# A nanobody interface on a bacterial NAD(P)-dependent oxidoreductase

A tyrosine on a helix is the landmark of this site on the target, a bacterial NAD(P)-dependent oxidoreductase. The site also takes in a loop with an aspartate between two prolines, a strand bearing another aspartate, and a loop that mixes hydrophobic residues with glycines and charges.

Target sequence: MCHLLAGTKMRLVVVGGAGSLYVNKEHTMTVADSPDFPDMYKPVAAAHQKALDFLRTQNNVRWTYISPAADFQADAPKTGTWIWAGEDFTLNGKGESIISYADYAAALVEEITKGNNIQKRISVVRA

Starting nanobody (VHH) sequence: QVQLVESGGGLVQAGGSLRLSCAASGFTSRIFGMHWYRQAPGKEREWVAAITLIGGYIHYADSVKGRFTISRDNAKNTVYLQMNSLKPEDTAVYYCNVRSWSESGGFDYYWGQGTQVTVSA

Folding the sequences together gives this model.
Amino acid sequence: MCHLLAGTKMRLVVVGGAGSLYVNKEHTMTVADSPDFPDMYKPVAAAHQKALDFLRTQNNVRWTYISPAADFQADAPKTGTWIWAGEDFTLNGKGESIISYADYAAALVEEITKGNNIQKRISVVRA
Amino acid sequence: QVQLVESGGGLVQAGGSLRLSCAASGFTSRIFGMHWYRQAPGKEREWVAAITLIGGYIHYADSVKGRFTISRDNAKNTVYLQMNSLKPEDTAVYYCNVRSWSESGGFDYYWGQGTQVTVSA
């Protein structure tokens, strides 16, 4: 995919994972580095991390990697509100790292249509 | 059986200090983060502070920044809240909340029974 998009104006927007979000100021530890991180999630988190690592090397591709909140809920209701964040694990004003699939999809459409986070990993949590 | 036991509450004069503790036991799944919440009579429960198990990610509500310090002892699965410069507005039941990874994805949320903090004028 990236070799096809290199040097073009087309955007590549990637549904990322929360496991690569940083949990310290030095950016040496991530959510997935937790000794308590569930074994059942390790393969998908590793795949999402590999994708992010690869994208960071792509200087001629207009990529955006969007991490959901750590608590990414398929069945939670759409609220219509979210907070954009960056590389760091982020809590909302209620102390939550949560977002529904419906709100994540809406946030993704907002970034596609109005955002310009080119060659960045960003993240989103419910407001 | 999961248990969260809060302690350290009490009556204190404005400007004083208290240290709350929450000991977590009986978890079969892994703990991701430990939080403090509080609820004053007639008000909605509000989030106060959080610390993750790894990396020491710490976050405070604006109303307590600079006055409260969250910390933990991983070996004991215990979280602490040092509350300094207490105000009458801090009067509430303080609850420990633990987030553990859920087998169905996301987190399971566990609540303690709470400890009363009363700050007199």
């Amino acid at each position: 995919m990236c070799h096809l998009l290199a040097g073009t104006k087309m955007r590549l927007v990637v549904v990322g994972g929360a496991g690569s979000l940083y949990v310290n100021k030095e950016h040496t530890m991530t959510v997935a580095d937790s000794p308590d991180f569930p074994d059942m999630y390790k393969p998908v988190a590793a795949a999402h991390q590999k994708a992010l690592d690869f994208l960071r090397t792509q200087n001629n591709v207009r990529w955006t990697y969007i991490s959901p909140a750590a608590d990414f809920q398929a069945d939670a209701p759409k609220t219509g509100t979210w907070i954009w964040a960056g590389e760091d694990f982020t809590l909302n004003g209620k102390g939550e790292s949560i977002i529904s699939y419906a709100d994540y999809a809406a946030a993704l459409v907002e970034e596609i249509t109005k955002g310009n986070n080119i060659q960045k990993r960003i993240s989103v949590v419910r407001a | 059986q999961v248990q969260l036991v809060e302690s350290g509450g009490g009556l204190v004069q404005a400007g004083g200090s208290l240290r709350l503790s929450c000991a977590a036991s009986g978890f079969t799944s892994r703990i991701f983060g430990m939080h403090w919440y509080r609820q004053a009579p007639g008000k909605e429960r509000e989030w106060v502070a959080a610390i993750t198990l790894i990396g020491g990610y710490i976050h405070y509500a604006d109303s307590v920044k600079g006055r409260f310090t969250i910390s933990r002892d991983n070996a004991k699965n215990t979280v602490y809240l040092q509350m300094n410069s207490l105000k009458p507005e801090d009067t509430a039941v303080y609850y420990c909340n633990v987030r553990s990874w859920s087998e169905s994805g996301g987190f399971d949320y566990y609540w303690g029974q709470g400890t009363q903090v009363t700050v007199s004028a």

Nothing here is measured in a laboratory, and the structures and the effect of each mutation are all computed predictions. Residues are numbered sequentially along each chain, without an antibody scheme. Each trial mutates the parent sequence, meaning the best design so far, and is compared with it.

## The three CDRs and their partners

Trial 1 combines L53Y in CDR2 with S102Y in CDR3. Binder L53 rests against target D36, and the backbone of S102 hydrogen-bonds to target Y41. Next to the parent sequence, the variant is predicted to bind worse, and it is dropped. Both tyrosines keep the old contacts, and binder E103 gains one with target M40, so the contacts do not explain the loss. The added bulk may be awkward at either position.

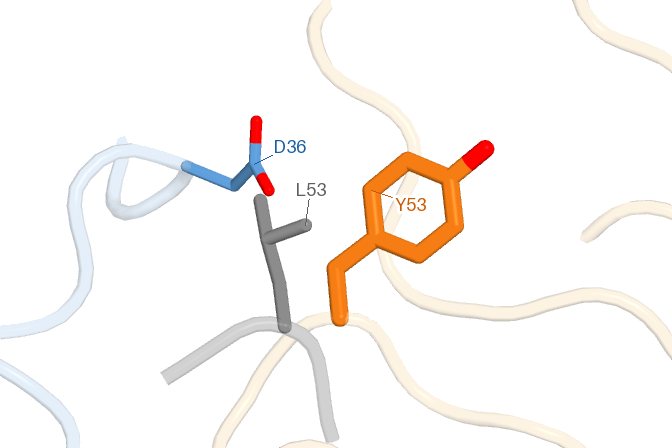
L53Y beside target D36, with the old side chain in gray, the new one in orange and the target in blue. In every panel, a dashed line is a polar contact in that particular model; some don't hold up in repeat predictions, and the text doesn't count them.

Trial 2 makes F32R in CDR1, where the phenylalanine lies against target F89. In this binder, the mutation sharply reduces predicted binding and is rejected. The variant cannot be placed reliably on the target. A likely reason is that a charged side chain is a poor substitute in a nonpolar contact between two aromatic rings.

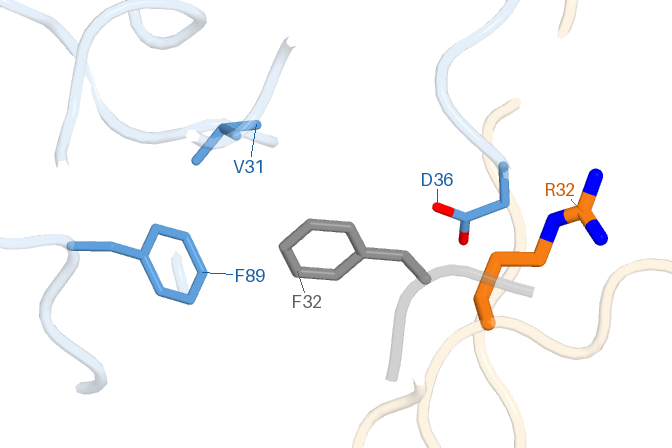
F32R with target V31, D36 and F89.

Trial 3 pairs R99A with Y109F in CDR3. Binder R99 hydrogen-bonds to the backbone of target G95, and binder Y109 to target D71. Modeling suggests that the pair greatly loosens binding, so the parent sequence stands. No dependable pose emerges. Each mutation removes a hydrogen-bonding group, the guanidinium in one case and the hydroxyl in the other, and their shares of the loss cannot be separated.

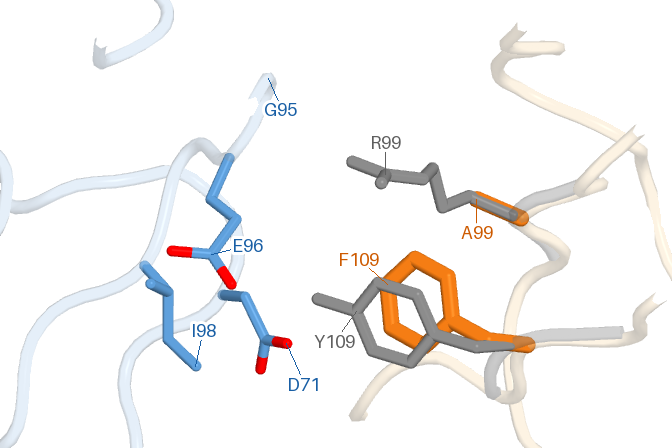
R99A and Y109F, laid onto the earlier pose, with target D71, G95, E96 and I98.

## CDR1 and the target loops around D36 and G95

Trial 4 introduces R30G and G33S in CDR1. Binder R30 lies against target D36 and forms a salt bridge with it, while G33 has no lasting target contact. The pair is predicted to make the binder superior to the parent sequence, and both mutations are carried forward. G30 only grazes target D36, and S33 makes no steady contact either. The contacts do not account for the gain. A change in the shape or flexibility of CDR1 is possible, but neither mutation can be credited alone.

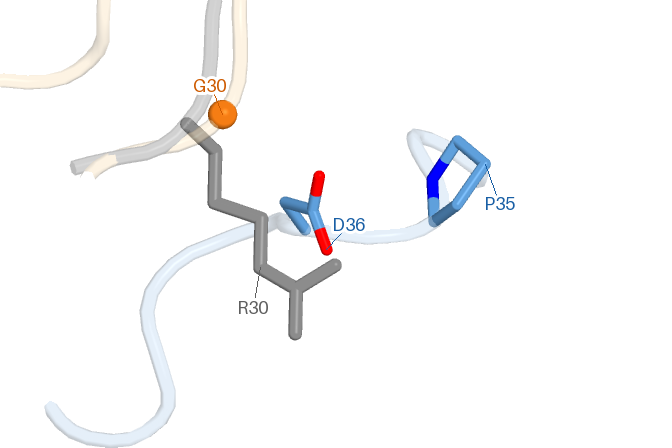
R30G with target P35 and D36.

Trial 5 makes H35R in CDR1, where the histidine only brushes target L91 and G95. Next to the parent sequence, the variant is predicted to bind better, and R35 is kept. The arginine hydrogen-bonds to the backbone of target K94 and G95, and the pose shifts. Binder F32, T52 and L53 gain contacts with target S97, L91 and D36, respectively. In exchange, binder F32 leaves target V31, and in the framework, Y37 loses its bond to the target K94 backbone and W47 its contact with target G95. The longer side chain probably helps by bringing hydrogen-bond donors to backbone carbonyls that histidine cannot reach.

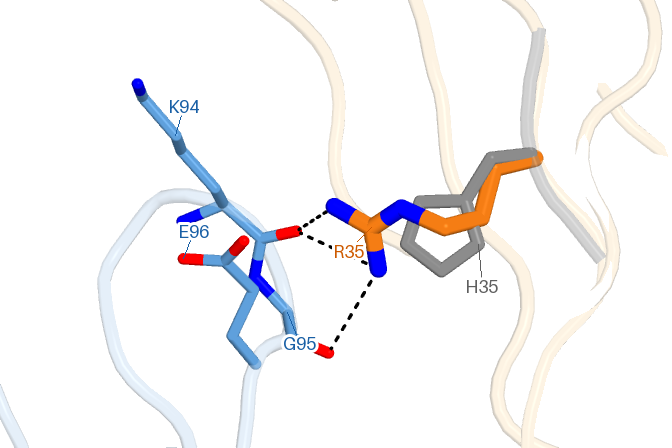
H35R with target K94, G95 and E96, the old binder laid onto the new pose.

Trial 6 combines R35H with S104G in CDR3. Binder R35 holds the backbone of target K94 and G95, and S104 lightly touches target Y41. In this binder, the pair reduces predicted binding and is discarded. H35 again only brushes target L91 and G95, the surrounding contact changes of trial 5 reverse, and G104 stays marginal to target Y41. This mirror image points to the lost arginine bonds as the cause, although S104G may contribute.

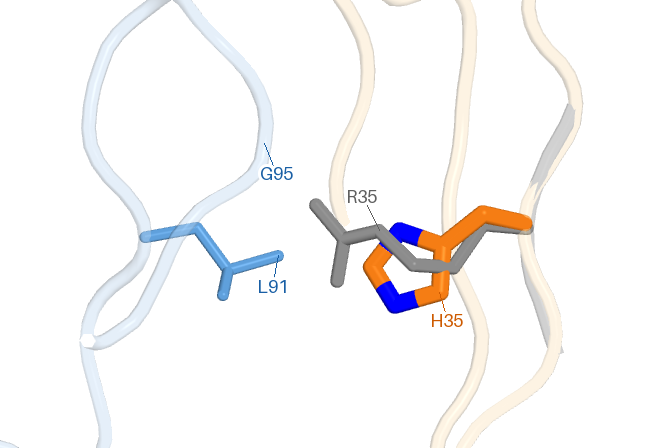
R35H with target L91 and G95, the old binder laid onto the new pose.

## The target segment from P35 to Y41

Trial 7 makes E103G in CDR3, where the glutamate leans on target M40. The modeled complex suggests that binding is about unchanged, and the parent sequence is retained. G103 only skims target M40 and Y41, and binder L53 loses its contact with target D36. The packing of glutamate against methionine apparently contributes little.

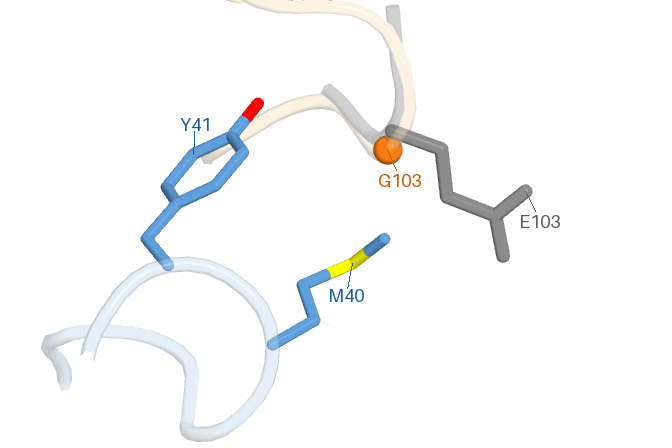
E103G with target M40 and Y41.

Trial 8 makes G30K in CDR1, where the glycine has only a glancing contact with target D36. The mutation is expected to make the binder superior to the parent sequence, and it is carried forward. K30 hydrogen-bonds to the backbone of target P35 and lies along D36 and P38. Binder I54 trades target V23 for V31, D36 and F37, while binder W101 loses target V31 and binder Y109 loses a hydrogen bond to target Q73. The starting arginine was also positive, so charge alone is an unlikely explanation. Lysine may suit this loop because its methylene chain packs along it while its amine reaches a backbone carbonyl.

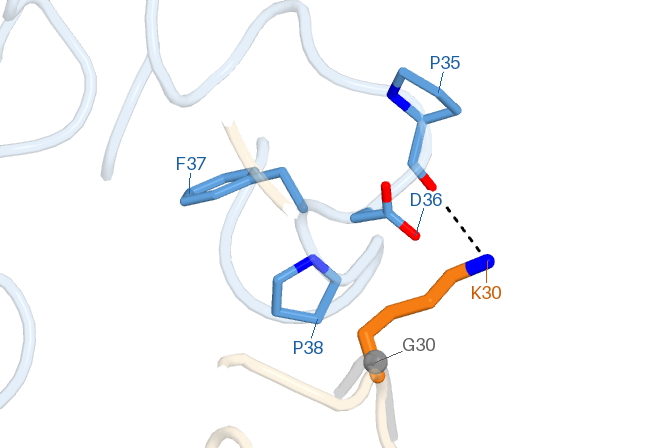
G30K with target P35, D36, F37 and P38.

Trial 9 pairs S102F with E103D in CDR3. The backbone of binder S102 bonds to target Y41, and E103 rests on target M40. Next to the parent sequence, the variant is predicted to bind far worse and is dropped. Both contacts survive. Binder Y57 gains target F89, binder W101 gains a bond to the target D36 backbone, and binder I54 loses target F37. These modest changes do not explain so large a loss.

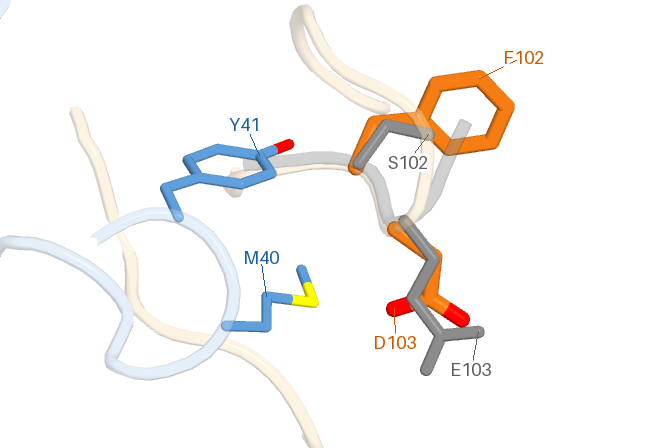
S102F and E103D with target M40 and Y41.

## The start of CDR3

Trial 10 makes R99P. In the parent sequence, this arginine now lies against target E96 and forms a salt bridge with it. The modeled complex suggests that the mutation greatly loosens binding, so R99 stays. P99 has no steady contact, and binder K30 loses its hold on target P35, D36 and P38. New contacts from binder W47 to target G95 and from binder Y57 to target V23 do not compensate. Proline removes the charge pair and restricts the backbone, and either could matter. The result fits trial 3, in which this arginine is also removed.

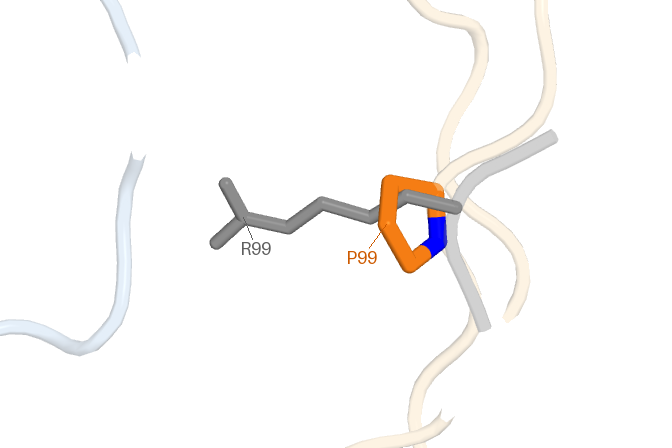
R99P, the old binder laid onto the new pose, with no target residue close enough to be drawn.

Trial 11 makes W101K, replacing a tryptophan that contacts target F37, P38, Y41 and A70. The mutation is predicted to leave the binder far inferior to the parent sequence and is rejected. No reliable pose is found. The broad indole ring probably fills a largely nonpolar patch that a narrow, charged lysine cannot cover.

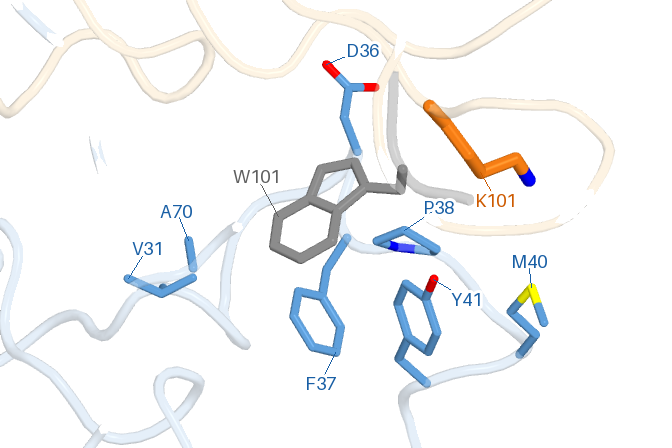
W101K with target V31, D36, F37, P38, M40, Y41 and A70.

## Around target L91, M40 and Y41

Trial 12 makes Y57S in CDR2, where the tyrosine sits against target L91. Next to the parent sequence, the variant is predicted to bind about equally well and is not adopted. S57 scarcely reaches target L91 and binder H59 loses its contact with that leucine, while binder I54 gains target F89. Either the ring contributes little or the new contact offsets its loss.

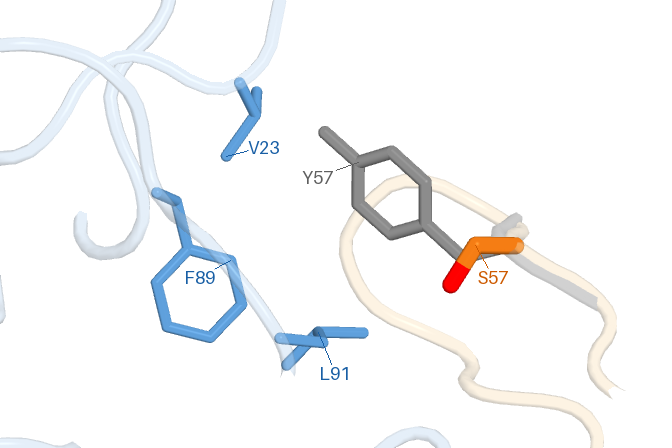
Y57S with target V23, F89 and L91.

Trial 13 makes G105F in CDR3, where the glycine backbone hydrogen-bonds to target Y41. In this binder, the mutation does not appreciably alter predicted binding, and G105 stays. F105 keeps the bond and adds packing against target Y41. Binder G106 gains a backbone bond to the same tyrosine, and binder W101 bonds to the target D36 backbone. There seems to be room for a ring here, but the extra contacts bring no evident benefit.

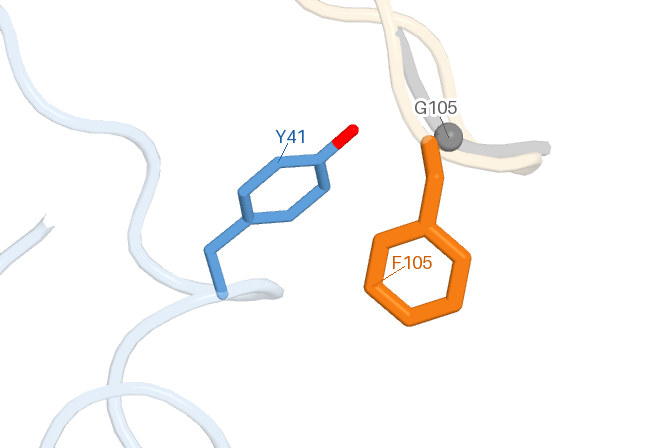
G105F with target Y41.

Trial 14 makes S29G in CDR1, where the serine grazes target P38 and M40. The modeled complex suggests essentially no change in binding, and the parent sequence stands. G29 has no lasting target contact, which fits a peripheral position with little to lose.

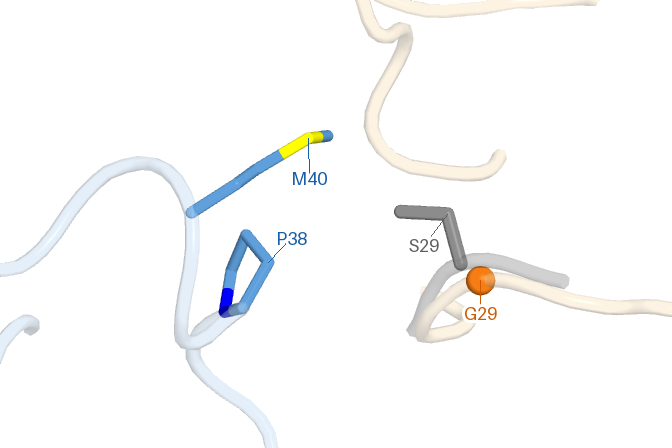
S29G with target P38 and M40.

Trial 15 makes T52V in CDR2, where the threonine lies against target L91. The mutation is expected to leave the binder on par with the parent sequence and is not kept. V52 makes the same contact. The two side chains are similar in shape, so the contact probably depends on that shape and has little need of the hydroxyl.

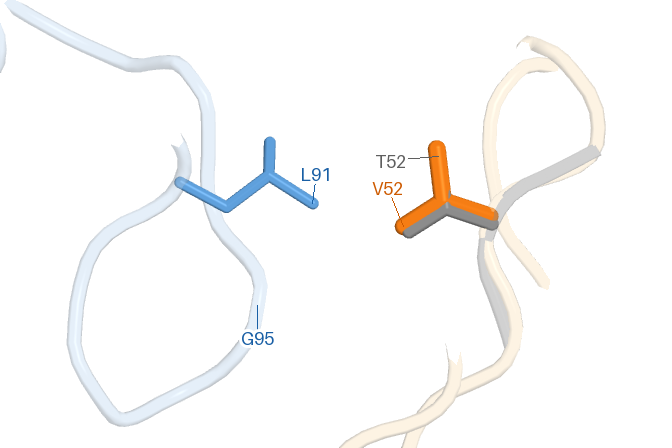
T52V with target L91 and G95.

Trial 16 makes E103D alone, shortening the CDR3 side chain that rests on target M40. Next to the parent sequence, the variant is predicted to bind about equally well, and E103 stays. D103 still contacts target M40. Because trial 9 has the same parent sequence, its large loss is probably due to S102F, alone or in concert with E103D. Trial 1 likewise puts an aromatic ring at binder position 102 and fares worse, although it also has a second mutation.

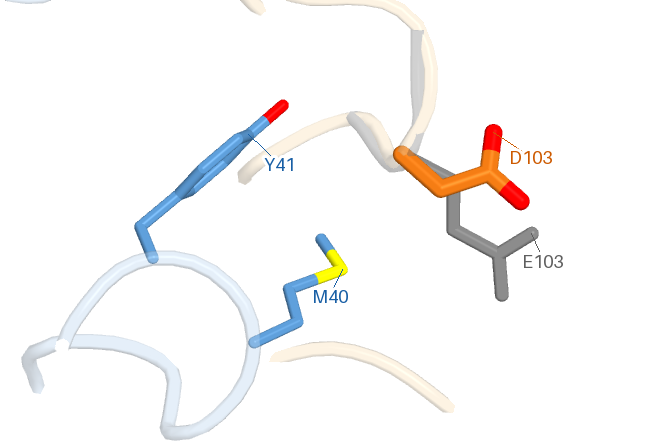
E103D with target M40 and Y41.

## CDR3 at target A70 and D71

Trial 17 makes F107D. This binder phenylalanine lies against target A70 and D71, and its backbone hydrogen-bonds to D71. In this binder, the mutation sharply reduces predicted binding and is rejected. The variant has no trustworthy pose. Aspartate removes nonpolar surface and would bring a negative charge close to target D71, and both changes are likely to be unfavorable.

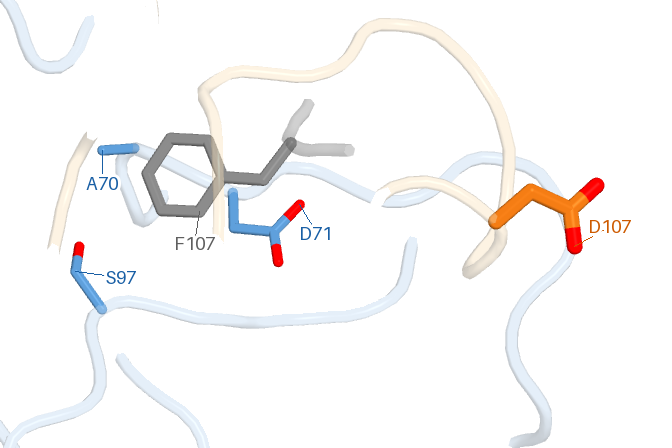
F107D, laid onto the earlier pose, with target A70, D71 and S97.

Trial 18 makes F107L, replacing the same ring at target A70 and D71. The modeled complex suggests that binding is about unchanged, and F107 stays. L107 keeps the backbone bond and the packing at target D71, though not the contact with A70. Binder F32 picks up target A70, binder Y57 gains target F89, and binder W101 bonds to the target D36 backbone. Together with trial 17, this suggests that the position needs a hydrophobic side chain, which need not be aromatic.

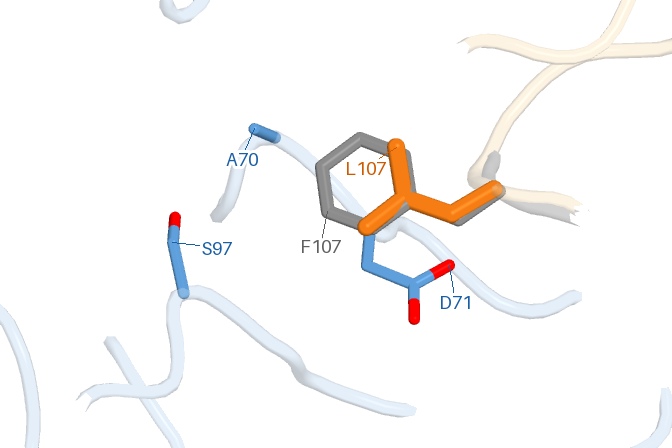
F107L with target A70, D71 and S97.

## The whole interface

The best design is the one from trial 8. It differs from the start by R30K, G33S and H35R and is predicted to bind far better, with a confidently modeled interface.

Final sequence: QVQLVESGGGLVQAGGSLRLSCAASGFTSKIFSMRWYRQAPGKEREWVAAITLIGGYIHYADSVKGRFTISRDNAKNTVYLQMNSLKPEDTAVYYCNVRSWSESGGFDYYWGQGTQVTVSA

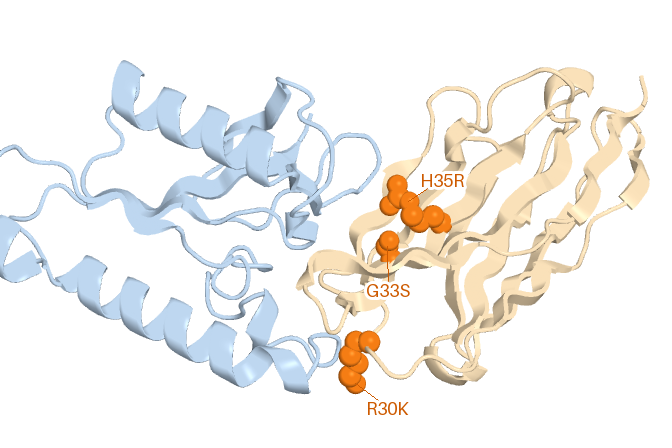
The whole final complex, with the target in pale blue, the binder in pale orange and the side chains of R30K, G33S and H35R as orange spheres.

The predictions favor long hydrogen-bond donors that reach the backbone of the target's loops: lysine at binder position 30 for target P35, and arginine at 35 for target K94 and G95. They also favor keeping arginine at 99, opposite target E96. Nonpolar packing appears to rest on binder F32 against target F89, binder W101 against target F37, P38, Y41 and A70, and phenylalanine or leucine at 107 beside target D71. Binder Y109, which bonds to target D71, and a small residue at 102 are prudent to keep, although neither position is tested alone.

Binder positions 29, 52, 57, 103 and 105 tolerate the single mutations tried, with no predicted gain. The changes to avoid, by these predictions, are charged residues at 32, 101 or 107, proline at 99, a return to histidine at 35, and probably an aromatic ring at 102.